Side-chain replacements in a minibinder against the copper chaperone PCu(A)C

The target is the copper chaperone PCu(A)C from Pseudomonadaceae.

Target sequence: MSIGSKALVSIFLALLSSAPMANTLGLPHDQYMPDDLYAARQDKPDQMLFEVDSYRLTLGTEYRPNALPSPQSAGVWVFVQGRSLIAGSPVHQARIAFVDAGSKARPARLEPDTQTLLIEYPIEHMQILMRLLDGDAPAFVQARFYGNGTIWADVHGGD

Starting minibinder: MSDKKNYYRYKTYIFPMRDSDGNQIYRVYIEYYDKDGKYIDTAIYQGKTKEEVKKAADKDIEERR

Backbone model:
Amino acid sequence: MSIGSKALVSIFLALLSSAPMANTLGLPHDQYMPDDLYAARQDKPDQMLFEVDSYRLTLGTEYRPNALPSPQSAGVWVFVQGRSLIAGSPVHQARIAFVDAGSKARPARLEPDTQTLLIEYPIEHMQILMRLLDGDAPAFVQARFYGNGTIWADVHGGD
Amino acid sequence: MSDKKNYYRYKTYIFPMRDSDGNQIYRVYIEYYDKDGKYIDTAIYQGKTKEEVKKAADKDIEERR
């Protein structure tokens, strides 16, 4: 530690804190948000955030006679439940569905009767999600609903 | 919008949320499907009341009919 290092470190940390805090909202788990390169996430969102306590995986298959179309979503989904980190929020569970290659994922939404987040990923992301949920680190689910219509949803691991 | 695709079936979901000022508002999703049951698109609207968002949804549904 050089002379004046503590004062310089404080000034430097204050400057670094300003620079690394690209997100001016100060919301829980902001450190897991990607940079807002196109200013799509400027307003304060309605945020749901919970820590996963448990999950269950469903792997289904369906045969329909007479060449009926297949379901839009893949037959694989994960139901996660846990504990909200947002005071007063009833949202502490999510249904995460995986859509077949070439199919569009639906935007994330809230099912109000059950207070369940509905999130869709391409099927290719399933292994990554299961690795995260089965890992030793805590797992979290979040959604941010912005006033301009932008929606961010993720499953992330903590430290 | 003139580039909106026609649909065979739709589903509508309304849920409450808060705007940036903390006021309760409503958001409506309209999911559109083709005759084979394949998901096509989602339209999203918001407003201060359920009635406003239902009206916006009905307009979008009619524009795509």

Every structure and effect described here came from computational prediction, and none was measured.

The first mutant, R18Y in the binder's first strand, was predicted to bind more weakly than the starting design. R18 had hydrogen bonded to target D46 through its backbone, and tyrosine kept that bond while resting against D46. Binder Y13 also shifted from target R109 to L118. Losing a positive charge near an aspartate may have been the cost. The starting design remained the best design so far.

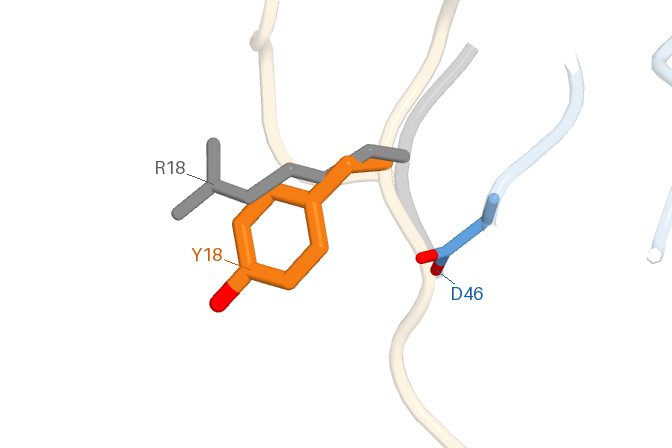
Binder R18Y beside target D46, with the old side chain in gray, the new one in orange and target residues in blue. Throughout, dashed lines are the polar contacts of just the one model drawn; the text counts only contacts that most of the models share.

Combining Y13W in the first strand with the loop replacements K38Y and Y39F was expected to hurt greatly. W13 kept the contact with target R109, reached E111 and L118, and hydrogen bonded to the L110 backbone. Y38 lay against target S70 and P71, where lysine had only grazed Q72. F39 stayed against target K104 and R106 but lost a backbone hydrogen bond to Q72, and binder K5 came near the like-charged K104. The added contacts brought no net gain, and no single replacement could be blamed.

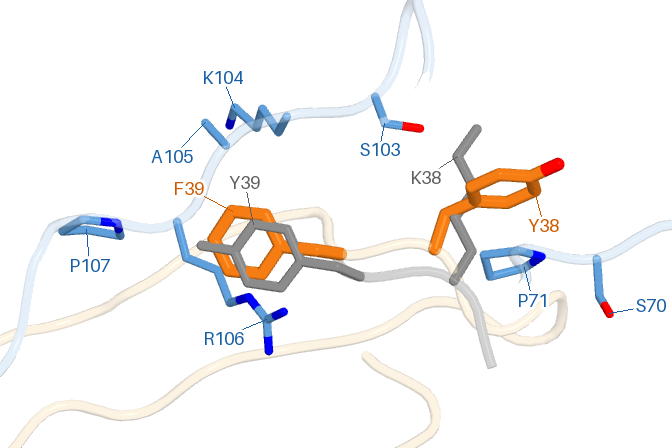
Binder Y39F and K38Y near target S70, P71 and S103 through P107.

Q46D, in the binder's third strand, left predicted binding about the same and was not kept. Glutamine had hydrogen bonded to the backbone of target G147, which the shorter aspartate hardly reached. That bond therefore seemed to contribute little.

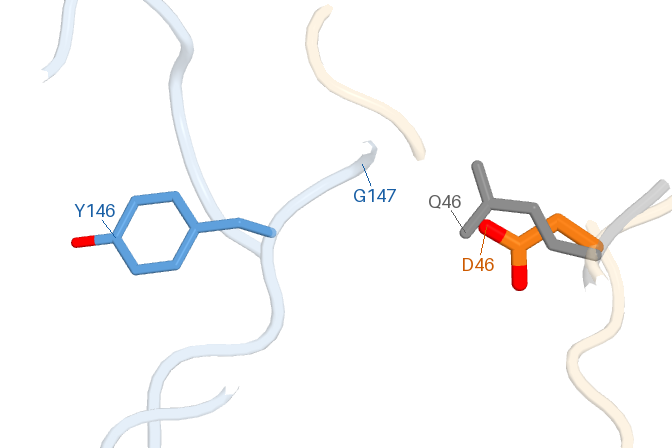
Binder Q46D beside target Y146 and G147.

A mutant carrying Y13R, Y39F and the third-strand replacement T42S was predicted to destabilize the complex severely, and it could not be placed reliably on the target. Binder Y13 had leaned on target R109, Y39 on K104 and R106, and T42 on P107. Arginine at 13 could have repelled R109, and serine lacks a methyl group to lay against proline, but these effects were not separated.

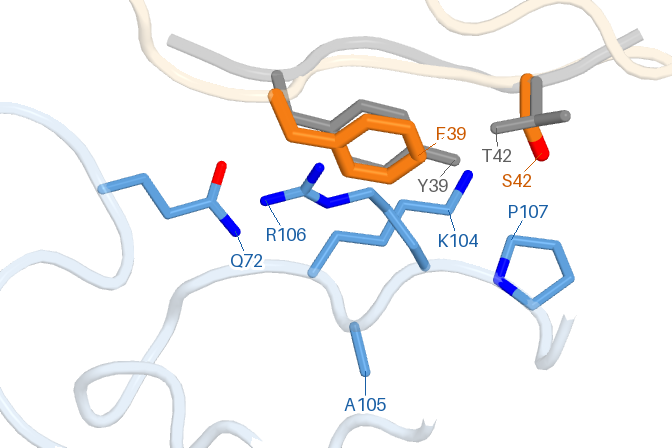
Binder Y39F and T42S with target Q72 and K104 through P107.

Much weaker binding was predicted when Y29F and E31H, both in the second strand, were made with Q46E. No dependable binding geometry emerged. Binder Y29 had touched target P107, A108, R109 and I151, and had hydrogen bonded to the A108 backbone, while E31 had formed salt bridges with R106 and R109. Phenylalanine lacks the hydroxyl, histidine lacks the negative charge, and glutamate cannot donate a hydrogen bond to target G147 as glutamine can. Any of these losses could have contributed.

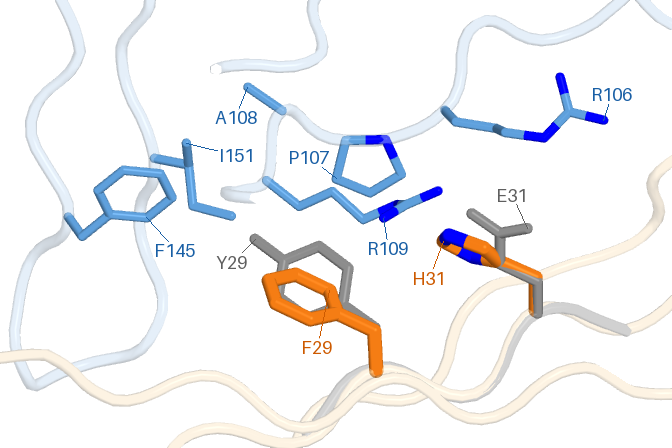
Binder Y29F and E31H, overlaid on the earlier pose, with target R106 through R109, F145 and I151.

Y29W alone was expected to hurt badly, and it left the binder's position uncertain. Tryptophan is aromatic and can donate a hydrogen bond, but it is bulkier than tyrosine and holds its donor elsewhere. It probably could not both fit among target P107, R109 and I151 and reach the A108 backbone.

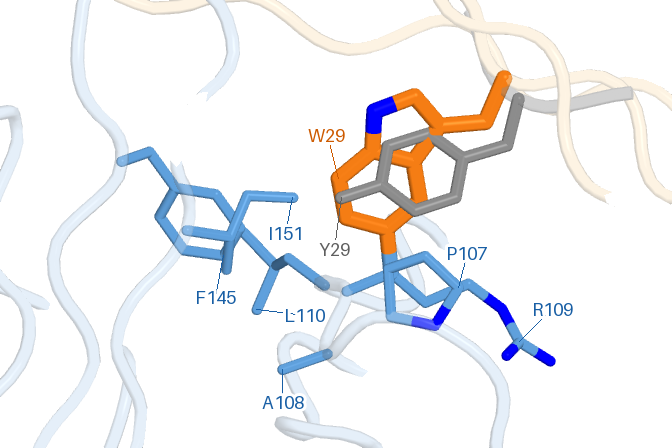
Binder Y29W among target P107 through L110, F145 and I151.

The loop replacement Y39L was predicted to destabilize the complex greatly, with no trustworthy arrangement of the two chains. Tyrosine had lain against target K104 and R106. Aromatic rings suit the long, positively charged side chains of lysine and arginine, and a branched leucine may have been a poor substitute.

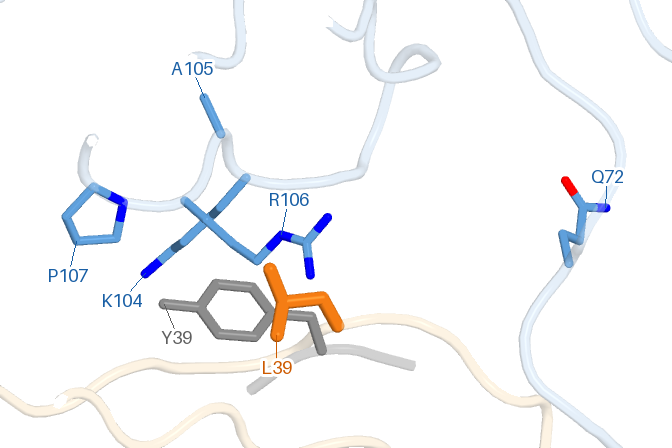
Binder Y39L near target Q72, K104 and R106.

With R27D in the second strand, the binder was predicted to bind far more weakly, and its placement became unreliable. R27 had hydrogen bonded to the backbone of target Y146. Aspartate is much shorter, opposite in charge and unable to donate to a backbone carbonyl, so it presumably could not take over that role.

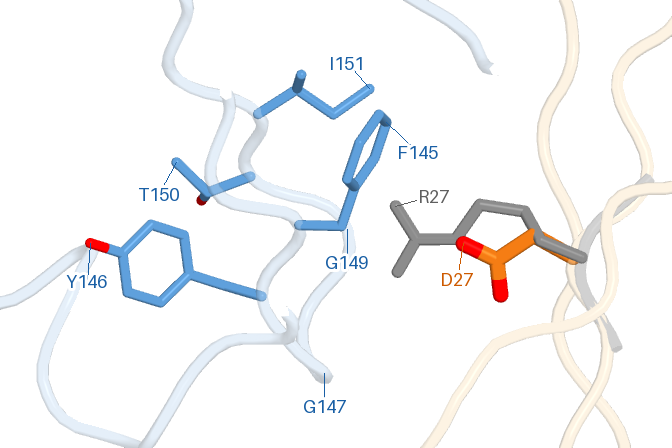
Binder R27D, overlaid on the earlier pose, near target F145, Y146, G147 and I151.

Y39F by itself was expected to hurt severely, and it gave no credible model of the complex. Keeping a ring for target K104 and R106 was evidently not enough. Only the hydroxyl had been removed, and the hydrogen bond from binder Y39 to target Q72 had used the binder's backbone, so the contacts did not explain the loss. This replacement could have accounted for the poor showing of both earlier combinations that contained it.

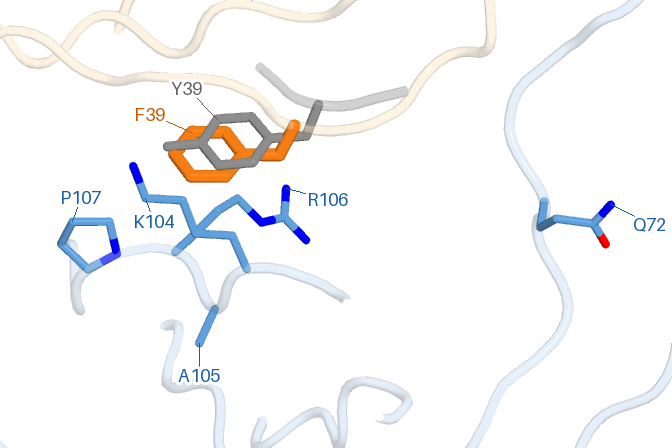
Binder Y39F near target Q72, K104 and R106.

For Y39W, too, the prediction was a strongly destabilized complex of uncertain geometry. A larger ring served no better against target K104 and R106 than leucine or phenylalanine had. The binder seemed to need tyrosine's particular shape and polarity here.

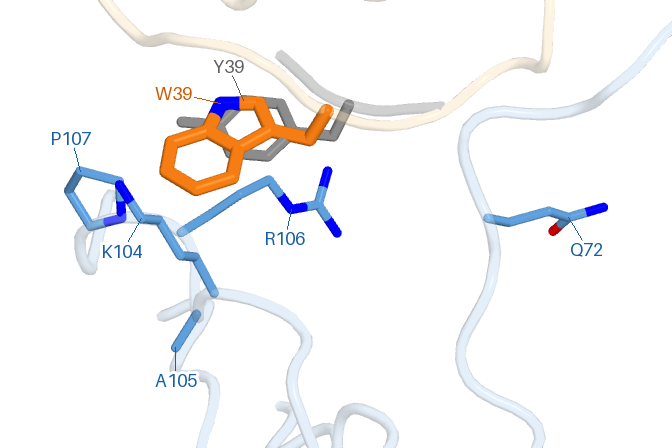
Binder Y39W with target Q72 and K104 through P107.

I40L, in the third strand, was predicted to stabilize the complex. Isoleucine had made a backbone hydrogen bond to target K104, whereas leucine only brushed that residue, and binder Y29 lost touch with target I151. These contacts did not account for the gain, which may have arisen within the binder itself. This mutant became the best design so far, and the following mutants carried L40.

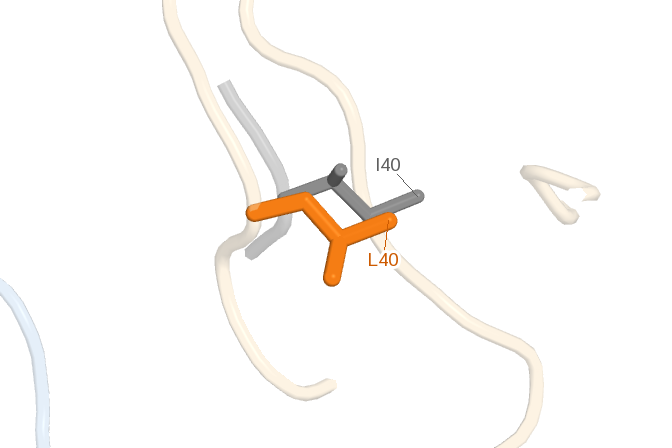
Binder I40L, with no target residue close enough to be drawn.

Making Y29F, Y33L and Y39F together was expected to hurt greatly, and the binder found no well-defined position. Y33, in the binder's second strand, had touched target P71 and hydrogen bonded to R106, a bond that a leucine side chain cannot make. Y29 lost the hydroxyl suited to the target's A108 backbone. Since Y39F had been so damaging alone, the cost of the other two replacements remained unknown.

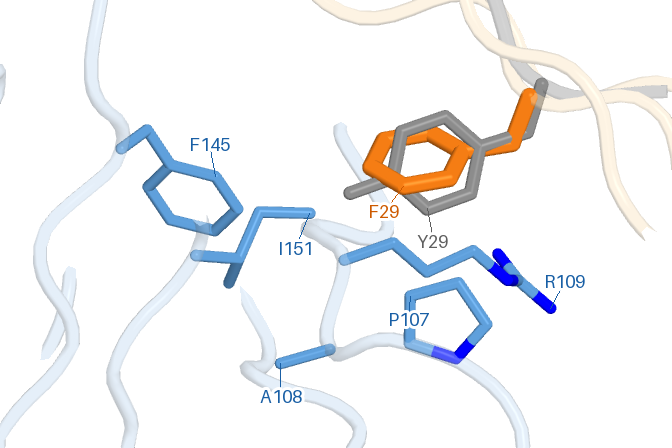
Binder Y29F, overlaid on the earlier pose, among target P107 through R109, F145 and I151.

The first-strand replacements Y8K and M17I, joined with Y29W, were predicted to weaken binding sharply. The resulting model was too uncertain to read contacts from. Binder Y8 had made no consistent contact with the target, while the flexible M17 had fitted against target D46 and F145. A branched isoleucine might fit less well there, but Y29W, already harmful alone, could have been sufficient.

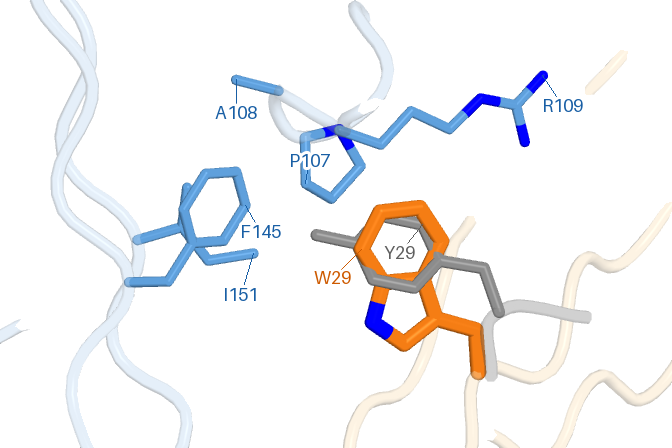
Binder Y29W near target P107, A108, R109, F145 and I151.

A mutant with R18Y, the loop replacement S20D and Q46L was predicted to destabilize the complex substantially. Y18 kept the backbone bond to target D46 but no longer rested against it, and D20 stayed beside target K44. L46 lay against target G147 and N148, where glutamine had by now only skimmed G147. Elsewhere, binder R27 gained contact with target F145 and Y29 regained I151, but binder F15, Y29 and E31 lost packing with target F145, P107 and R106, respectively. The damage could not be assigned to one replacement.

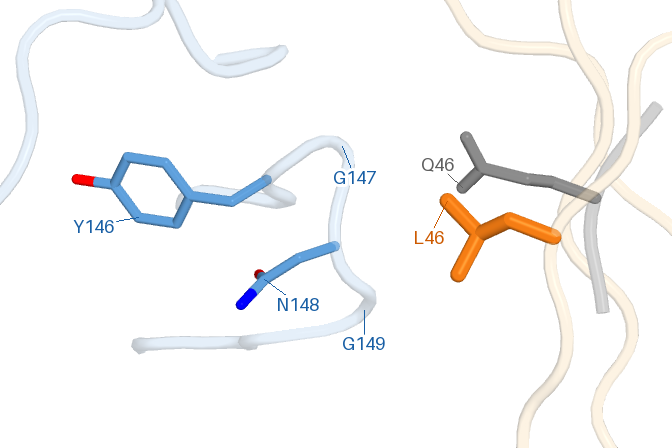
Binder Q46L beside target Y146 through G149.

The mutant with S20D on its own was predicted to bind much more weakly. Serine had sat against target K44. Aspartate kept that contact and added a hydrogen bond to the K44 backbone, and binder Y29 regained target I151, but the new carboxylate also came up against target D43. Repulsion between the aspartates probably outweighed the gains, and S20D may explain much of the preceding result.

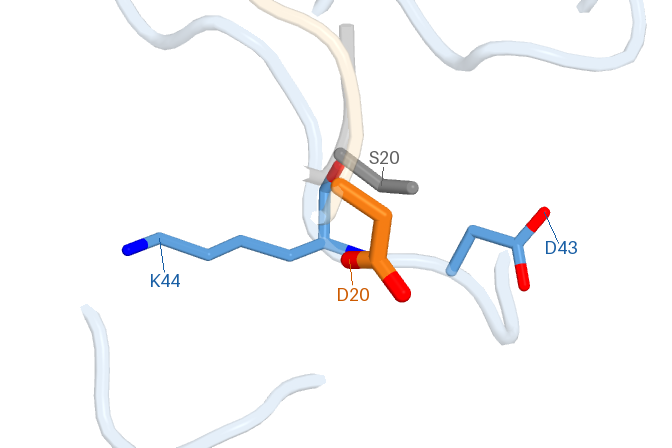
Binder S20D beside target D43 and K44.

Together, D36N in a loop, Q46N in the third strand and D58K in the helix were expected to help, and they were kept. Binder D36 had grazed target S70, and asparagine lightly touched P69, S70 and P71. N46 restored the hydrogen bond to the target's G147 backbone, which an amide can donate. Position 58 made no steady contact before or after. The binder also became more positive overall, but the credit could not be divided among the three.

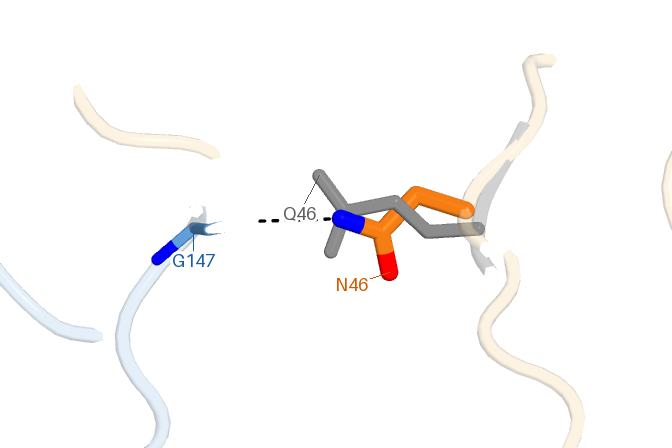
Binder Q46N beside target G147.

That mutant was the best design overall. It carried D36N, I40L, Q46N and D58K, had a confidently modelled interface, and was predicted to bind far more tightly than the starting design. In its model, L40 made the backbone hydrogen bond to target K104 that I40 had made at the start.

Final minibinder: MSDKKNYYRYKTYIFPMRDSDGNQIYRVYIEYYDKNGKYLDTAIYNGKTKEEVKKAAKKDIEERR

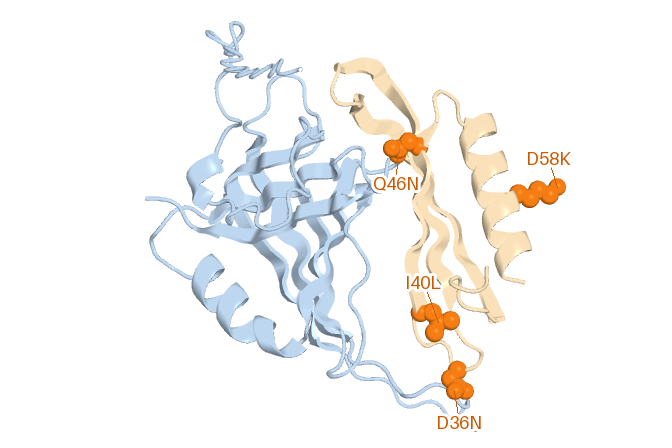
The whole final complex, with the target in pale blue, the binder in pale orange and the side chains that differ from the start as orange spheres.

The predictions favor a binder that covers the target's stretch from K104 to R109 with aromatic and hydrogen-bonding side chains. The clearest preferences are tyrosine at binder position 39, against target K104 and R106, and tyrosine over tryptophan at 29, against P107 through R109. A long, positive donor at 27 suits the target's Y146 backbone. The best design also retained binder E31 and Y33 at target R106, Y13 at R109, T42 at P107, M17 at D46 and F145, and F15 against R109, L110, P112 and F145, although none of these was tested alone.

At the edges, the predictions favor arginine over tyrosine at binder position 18, near target D46, and a small neutral serine at 20, near target D43 and K44. Leucine is preferred to isoleucine at 40, and asparagine at 46 suits target G147, though its benefit was seen only in combination. The predictions argue against aspartate at binder positions 20 and 27, against treating aromatic residues as interchangeable, and against assuming that a design with more contacts will be predicted to bind more tightly.